# Working through nanobody changes against a bacterial DUF433 protein

The surface this nanobody covered was a mostly helical face of a bacterial DUF433 domain-containing protein, mixing exposed aromatic rings and small alanines with charged side chains. All structures and outcomes here were computed rather than measured, and real binding may differ.

Target sequence: MAPYVERNTQGTLVVAGSRVSVGSVVRAFWTGETPETICQAFPALSLEQVYGAIAYYLAHRPEVDAEIATYDTEVTRLREAARMRNADLRSRLTAAQPARP

Starting nanobody: QVQLQESGGGLVQAGGSLRLSCAASGNLSRIPSMGWYRQAPGKERELVAGIYINGFIYYADSVKGRFTISRDNAKNTVYLQMNSLKPEDTAVYYCAVRKLLPGSPGDFIDYWGQGTQVTVSS

Predicted structure:
């Protein structure tokens, strides 16, 4: 039987044969989405692949939870760097007129 | 739409304690996590502690054993108990939630509070 989960070249856990991260499926599962609703949101996945990813998660919680937290940290860093660049640009553009918050 | 209200910041001596609170209101569906972030002057905003809907709790290495995150689901409130505070903990602390967008894997909106200042003097 082929595995439902694999690591891509970046080291991220993905649903085997797809670009969809296990973390994305798991987050939807956490918020109460059914496997059927999740499947509709991820057209690249079959329902079997969604159930397989959830089953993998339930069997490997510490690993997947840690990966999700690492991802959250990195995404926040990147978004904050972009926000700081955008705020700097906005400040320079509004130097002649007050900006509203 | 999510509104976050932080409280509990202030000035404290090194070795002291503070307890931060973050009350959430509005449409709280599809939020897999809530957390505390901090930003010191000239530094990037960093995740300090997170609490996930499945009960998983994350702490940054720099605060493990000193900070405790907890949640009161009935009040939609997250707390950060900060003990053994050090001057390097001085920062603006922000409460945040990550809300998933329907129909797109990995897409989400972050909602942030206004921030509360924590200053730890030696």
């Amino acid at each position: 039987m082929a595995p439902y989960v694999e690591r891509n070249t970046q080291g991220t856990l993905v649903v085997a044969g797809s670009r969809v991260s296990v973390g994305s499926v798991v987050r939807a599962f956490w918020t109460g989405e059914t496997p059927e609703t999740i499947c509709q949101a991820f057209p690249a996945l079959s329902l079997e692949q969604v159930y397989g990813a959830i089953a993998y998660y339930l069997a490997h919680r510490p690993e997947v939870d840690a990966e999700i937290a690492t991802y959250d940290t990195e995404v926040t860093r990147l978004r904050e760097a972009a926000r700081m660049r955008n705020a700097d640009l906005r400040s320079r553009l509004t130097a002649a007129q007050p900006a509203r918050p | 739409q999510v509104q976050l209200q932080e409280s509990g910041g202030g000035l404290v001596q090194a070795g002291g304690s503070l307890r931060l609170s973050c009350a959430a209101s509005g449409n709280l569906s599809r939020i897999p996590s809530m957390g505390w972030y901090r930003q010191a002057p000239g530094k990037e905003r960093e995740l300090v502690a997170g609490i996930y809907i499945n009960g998983f709790i994350y702490y940054a290495d720099s605060v493990k054993g000193r900070f405790t995150i907890s949640r009161d689901n009935a009040k939609n409130t997250v707390y950060l108990q900060m003990n053994s505070l050090k001057p390097e903990d001085t920062a603006v602390y922000y409460c945040a939630v990550r809300k998933l967008l329907p129909g797109s894997p990995g897409d989400f909106i972050d909602y942030w509070g206004q921030g509360t200042q924590v200053t730890v003097s030696s």

Numbering runs sequentially along each chain, without an antibody scheme. Initially, the binder's CDR1 and CDR2 surrounded target Trp30, and CDR2 also lay along the helix bearing Asp65, Ala69 and Asp72. CDR3 reached target Arg27, Phe42, Asp72 and Arg79, while the framework met Thr76 and Glu80.

## Trial 1: N54G

The N54G form of the binder was predicted to grip the target far less tightly. In CDR2, Asn54 had rested against target Trp30 and hydrogen-bonded to target Tyr57. With glycine, no reliable bound arrangement emerged. Losing both contacts and loosening the loop was a plausible cause, and the starting design remained the running best.

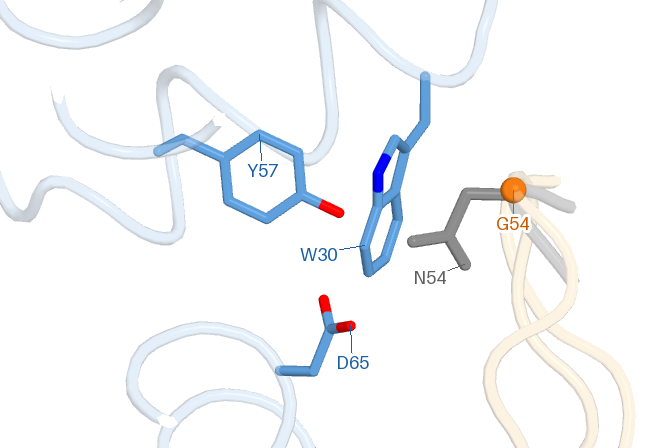
N54G laid onto the earlier pose near target Trp30, Tyr57 and Asp65, with the old side chain gray, the new one orange and target residues blue. Throughout, dashed lines are the polar contacts of just the one model drawn; the text follows the consensus of the predictions, so the two can differ.

## Trial 2: Y52W/N54L

Y52W/N54L probably left the binder holding the target much more weakly. CDR2's Tyr52 had lain against target Trp30 and Ala69 while hydrogen-bonding to Asp72. Tryptophan is bulkier and lacks that hydroxyl, and leucine cannot reproduce the hydrogen bond of binder Asn54. The variant could not be placed with confidence, and either change could have been responsible. Both were dropped.

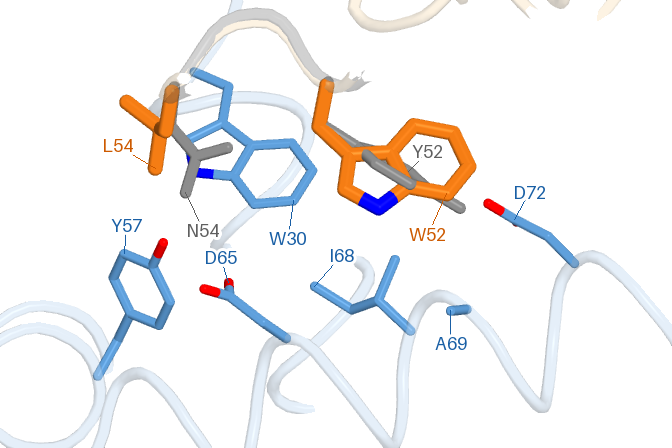
Y52W/N54L laid onto the earlier pose near target Trp30, Tyr57, Ala69 and Asp72.

## Trial 3: S33E/F56R

S33E/F56R was flagged for a possible large affinity loss. Binder Ser33, in CDR1, had only grazed target Asp72, while CDR2's Phe56 had covered target Asp65 and Ala66. No dependable complex was found. Glutamate may have repelled Asp72, or arginine may have been a poor substitute for a flat ring on the helix. Neither was kept.

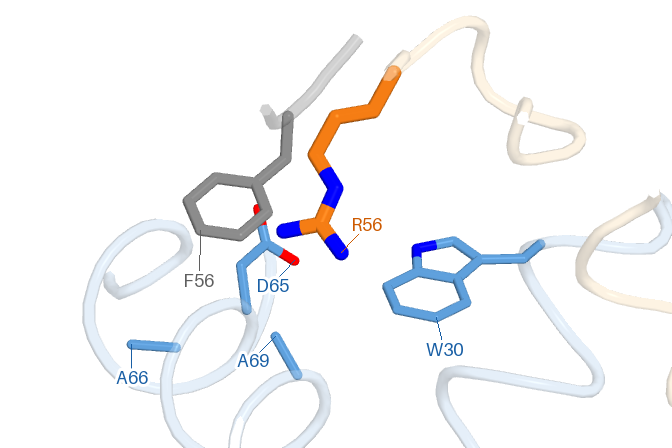
F56R near target Trp30, Asp65, Ala66 and Ala69.

## Trial 4: S33R

Our calculations indicated that S33R strongly disfavored complex formation, and it was discarded. A positive charge near target Asp72 might look attractive, but the serine's faint contact gave way to an uncertain pose. Since both charges had now fared badly at binder position 33, limited room seemed a possible explanation, although glutamate was never tested alone.

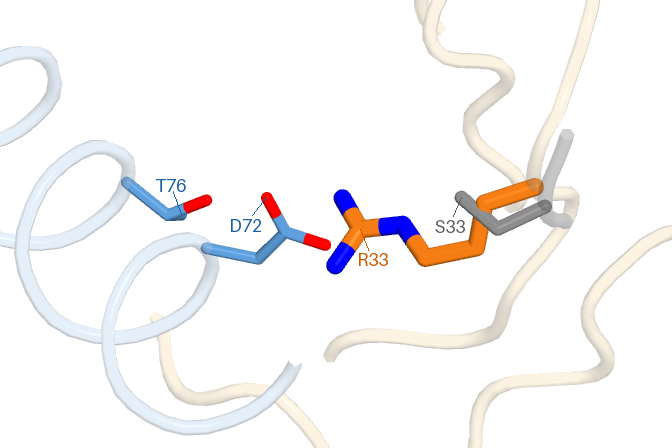
S33R near target Asp72 and Thr76.

## Trial 5: Y58S

The Y58S form was predicted to grip the target more tightly and became the running best. CDR2's Tyr58 had leaned on target Ala69, which serine hardly reached. Meanwhile, binder framework residue Leu47 gained contact with target Thr73. Removing the large ring may have let the binder settle better against the helix.

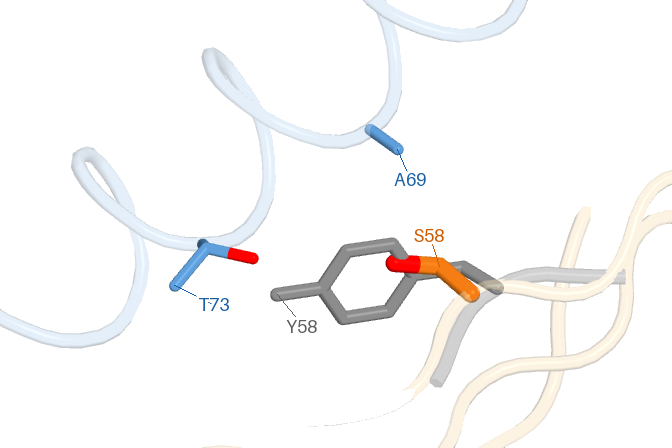
Y58S near target Ala69 and Thr73.

## Trial 6: N54R

N54R probably left the binder attached far more weakly, so it was set aside. In the running best, Asn54 touched target Trp30 and hydrogen-bonded to both Tyr57 and Asp65. Arginine could in principle pair with that aspartate, yet no convincing pose appeared. Its long side chain presumably could not match the short amide's geometry.

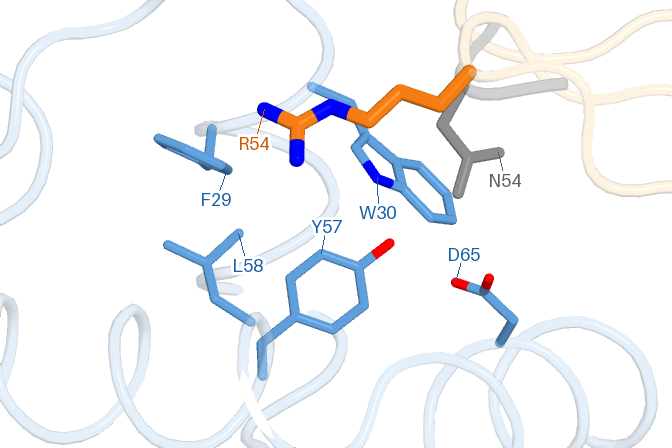
N54R laid onto the earlier pose near target Trp30, Tyr57 and Asp65.

## Trial 7: F56L

F56L drew a flag for a possible affinity loss and was not retained. Binder Phe56 had spanned target Asp65, Ala66 and Ala69, whereas leucine reached only Asp65. Binder Pro32 also lost target Trp30, and binder Leu47 lost target Thr73. Alanines leave a shallow surface on a helix, which a broad ring apparently covered better than a branched chain.

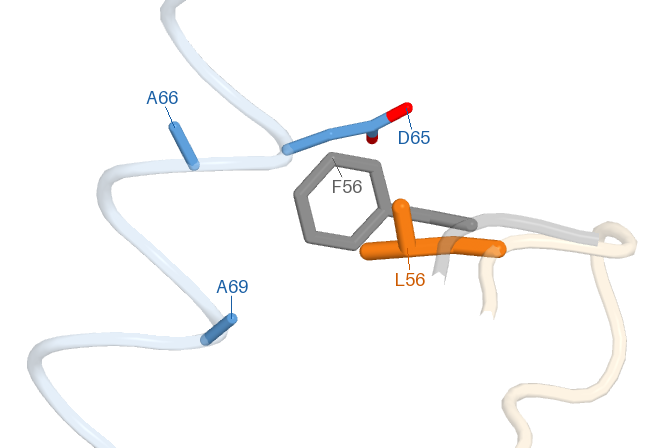
F56L near target Asp65, Ala66 and Ala69.

## Trial 8: R30L/F56L

By our calculations, R30L/F56L heavily disfavored the complex, and the pair was dropped. Leu56 brought the same contact losses as before. In CDR1, binder Arg30 had brushed target Thr31 and Glu33, and its replacement sat against Glu33. The setback exceeded that of F56L alone, suggesting an added cost from replacing a positive charge with a hydrocarbon beside a carboxylate.

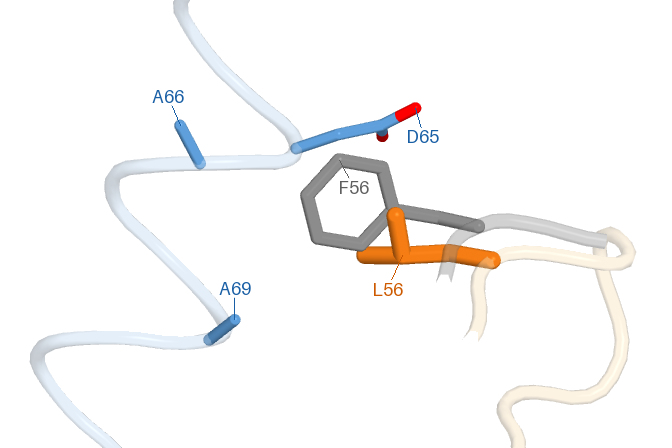
F56L near target Asp65, Ala66 and Ala69.

## Trial 9: Y52F/G106D

The Y52F/G106D form was expected to grip much less tightly and was not carried forward. Binder Phe52 preserved the ring contacts with target Trp30 and Ala69 but lost the hydrogen bond to Asp72. In CDR3, Gly106 had skimmed target Ser24 and Phe42, while Asp106 hydrogen-bonded to the former and pressed against the latter. Binder Pro105 also gained target Ala28. The missing hydroxyl, or the cost of replacing a flexible glycine with a charged residue, may have outweighed those gains.

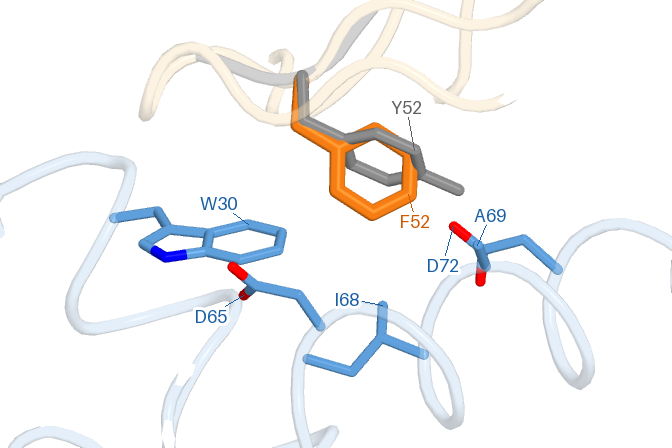
Y52F near target Trp30, Ala69 and Asp72.

## Trial 10: F56Y/S58N

F56Y/S58N probably left the binder holding the target more tightly, making this the running best. Binder Tyr56 retained the phenylalanine's coverage of target Asp65, Ala66 and Ala69. Binder Asn58 made fuller contact with Ala69 than serine had. A medium side chain may have filled that space without a ring's bulk, but the two changes were not tested separately.

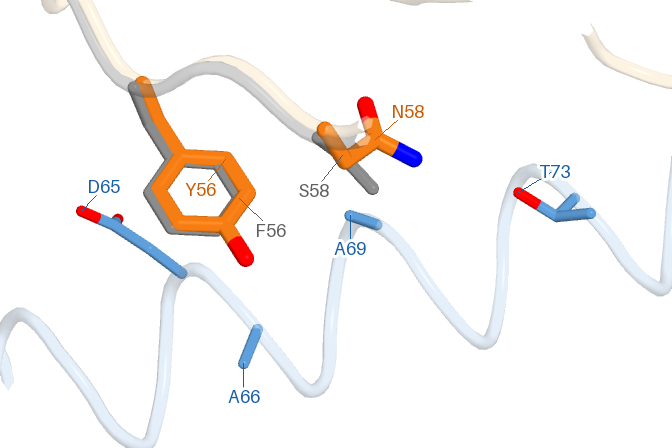
F56Y/S58N near target Asp65, Ala66, Ala69 and Thr73.

## Trial 11: R98F/L100F

The flag on R98F/L100F was a possible steep drop in affinity, and neither change stayed. CDR3's Arg98 had formed a salt bridge with target Asp72 and hydrogen-bonded to its backbone and to Thr76, despite sitting near the like charge of target Arg79. Binder Leu100 had rested on target Arg27. The variant had no trustworthy pose. Phenylalanine could supply none of the arginine's polar bonds, though extra bulk at position 100 may also have mattered.

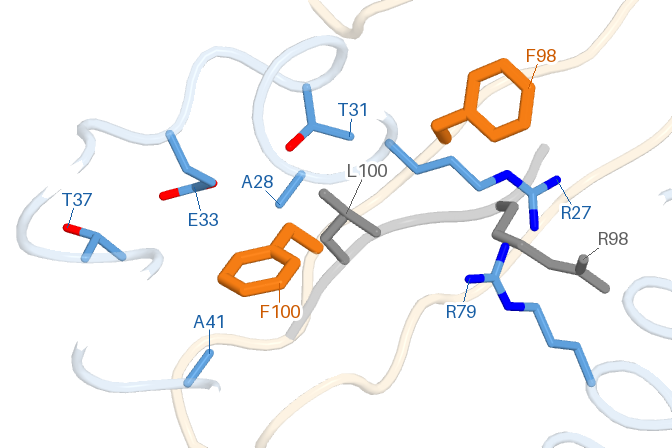
R98F/L100F near target Arg27, Ala28, Ala41 and Arg79.

## Trial 12: N54D

Calculations indicated that N54D strongly disfavored association, so asparagine stayed. Aspartate is nearly the same shape, yet the binder's placement became unreliable. Binder Asn54 had hydrogen-bonded to target Tyr57 and Asp65. Replacing its amide removed a hydrogen-bond donor and probably brought two negative charges together.

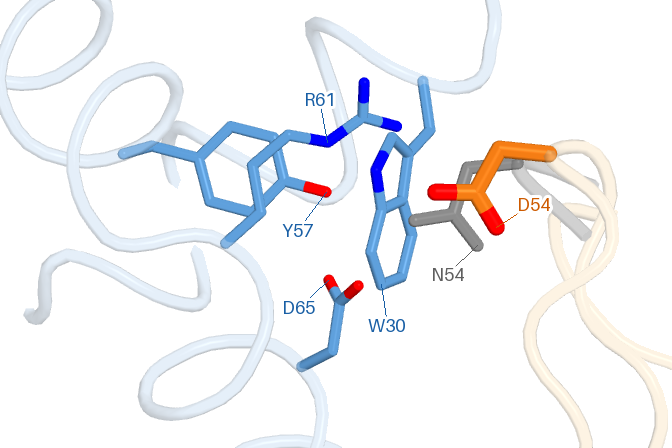
N54D laid onto the earlier pose near target Trp30, Tyr57, Arg61 and Asp65.

## Trial 13: P105L

The P105L form was predicted to grip about as tightly as the running best, which stayed unchanged. CDR3's Pro105 had touched target Ala41 and Phe42. Leucine kept Phe42 and exchanged Ala41 for Ser24 and Val25, while binder Arg98 lost its hydrogen bond to the backbone of target Asp72. The gains and losses seemed to cancel.

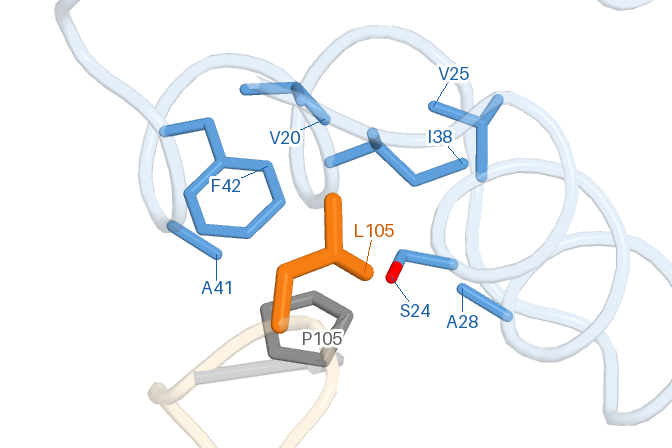
P105L near target Ser24, Val25, Ala41 and Phe42.

## Trial 14: I31H/R98K

I31H/R98K probably weakened binding greatly and was discarded. Binder Ile31, in CDR1, had made only glancing contact with target Thr31, while binder Arg98 had bonded to target Asp72 and Thr76. No confident arrangement was obtained. Histidine may have disturbed CDR1, and lysine offers fewer hydrogen-bonding options than arginine, but this pair could not distinguish those explanations.

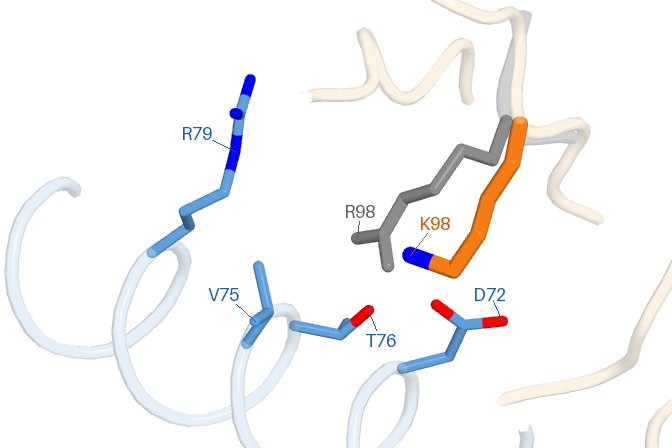
R98K laid onto the earlier pose near target Asp72, Thr76 and Arg79.

## Trial 15: I31F/L100F

I31F/L100F raised a flag for a possible major affinity loss and was not adopted. Like the isoleucine, binder Phe31 scarcely met target Thr31. Binder Phe100 left the leucine's partner, target Arg27, for Ala28, Ala41 and Phe42. Binder Pro105 lost target Ala41, and binder Asn58 lost target Ala69. The ring at position 100 may have crowded its own loop, although a cost from Phe31 could not be excluded.

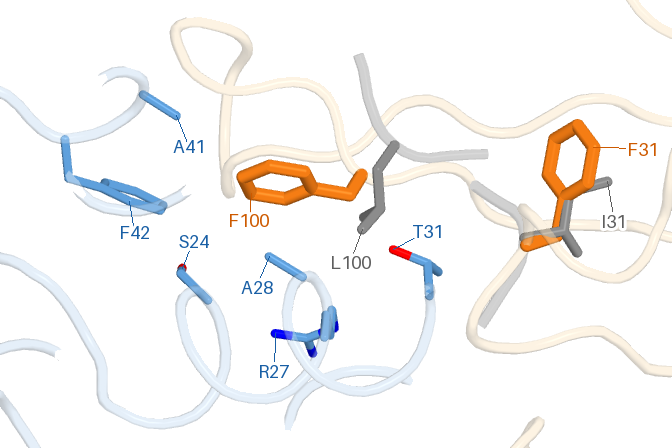
I31F/L100F near target Arg27, Ala28, Thr31, Ala41 and Phe42.

## Trial 16: R98K/F108P

Our calculations indicated that R98K/F108P favored complex formation, and it became the running best. Binder Lys98 still touched target Asp72 and hydrogen-bonded to Thr76. It lacked the arginine's salt bridge and backbone hydrogen bond, but also its close approach to the positive target Arg79.

In CDR3, Phe108 had lain against target Val75 and Arg79. Pro108 instead met target Arg27 and made a backbone hydrogen bond to Arg79. Binder Asp107 gained a hydrogen bond to target Tyr71, while binder Tyr37 lost one to target Thr76. Reduced repulsion and a stiffer loop could both have helped. Lysine was evidently acceptable in this setting, so trial 14 may have reflected His31 or the absence of Pro108.

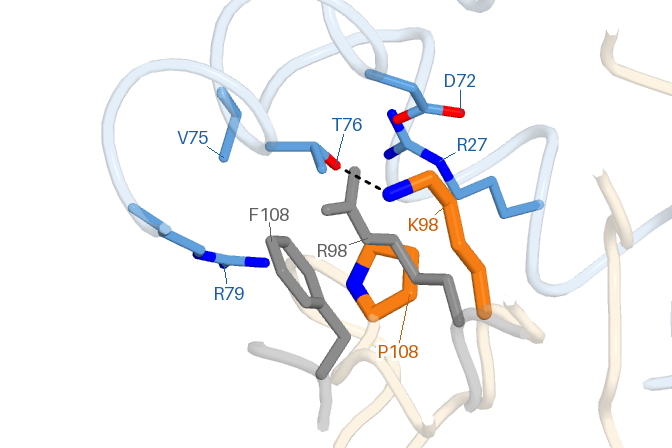
R98K/F108P near target Arg27, Asp72, Thr76 and Arg79.

## Trial 17: N54S/Y56S

The N54S/Y56S form was predicted to grip far less tightly and was rejected. Binder Asn54 had engaged target Trp30, Tyr57 and Asp65, and binder Tyr56 had covered Asp65, Ala66 and Ala69. With two serines, the pose was uncertain. They were probably too short to maintain those contacts, though their separate costs remained unknown.

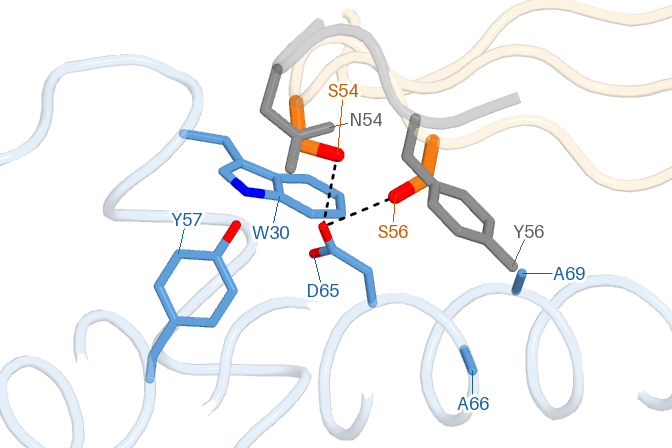
N54S/Y56S near target Trp30, Tyr57, Asp65, Ala66 and Ala69.

## The final design and what this target wants

The overall best came from trial 16 and carried F56Y/Y58N/R98K/F108P relative to the start. It had a confidently modelled interface and was predicted to bind far better than the starting design.

Final nanobody: QVQLQESGGGLVQAGGSLRLSCAASGNLSRIPSMGWYRQAPGKERELVAGIYINGYINYADSVKGRFTISRDNAKNTVYLQMNSLKPEDTAVYYCAVKKLLPGSPGDPIDYWGQGTQVTVSS

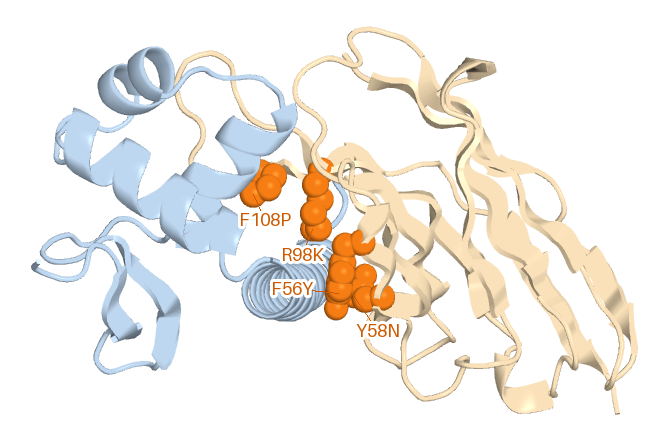
The whole final complex, with the target pale blue, the binder pale orange and side chains that differ from the start as orange spheres.

The predictions favored a closely fitted CDR2 around target Trp30 and the Asp65–Asp72 stretch. Binder position 54 had the clearest preference, for asparagine's short, neutral amide bonding to target Tyr57 and Asp65. They also favored an aromatic ring at binder position 56 over the helix's alanines and a smaller polar residue at 58. Keeping binder Tyr52, with its hydroxyl on target Asp72, looked prudent, although it was only changed in pairs.

In CDR3, the favored combination was Lys98 with Pro108, alongside Leu100 against target Arg27 and either proline or leucine at 105 against target Phe42. Salt bridges completed the modelled interface, joining binder Arg30, Glu44, Arg45 and Asp110 to target Glu33, Arg77, Glu80 and Arg79, respectively.

The predictions argued against replacing binder Asn54, putting a long charged residue at 33, or losing the ring at 56. Evidence was less direct against removing the charge at binder position 30 or 98, replacing Ile31, or putting phenylalanine at 100, since each was tried only alongside another change.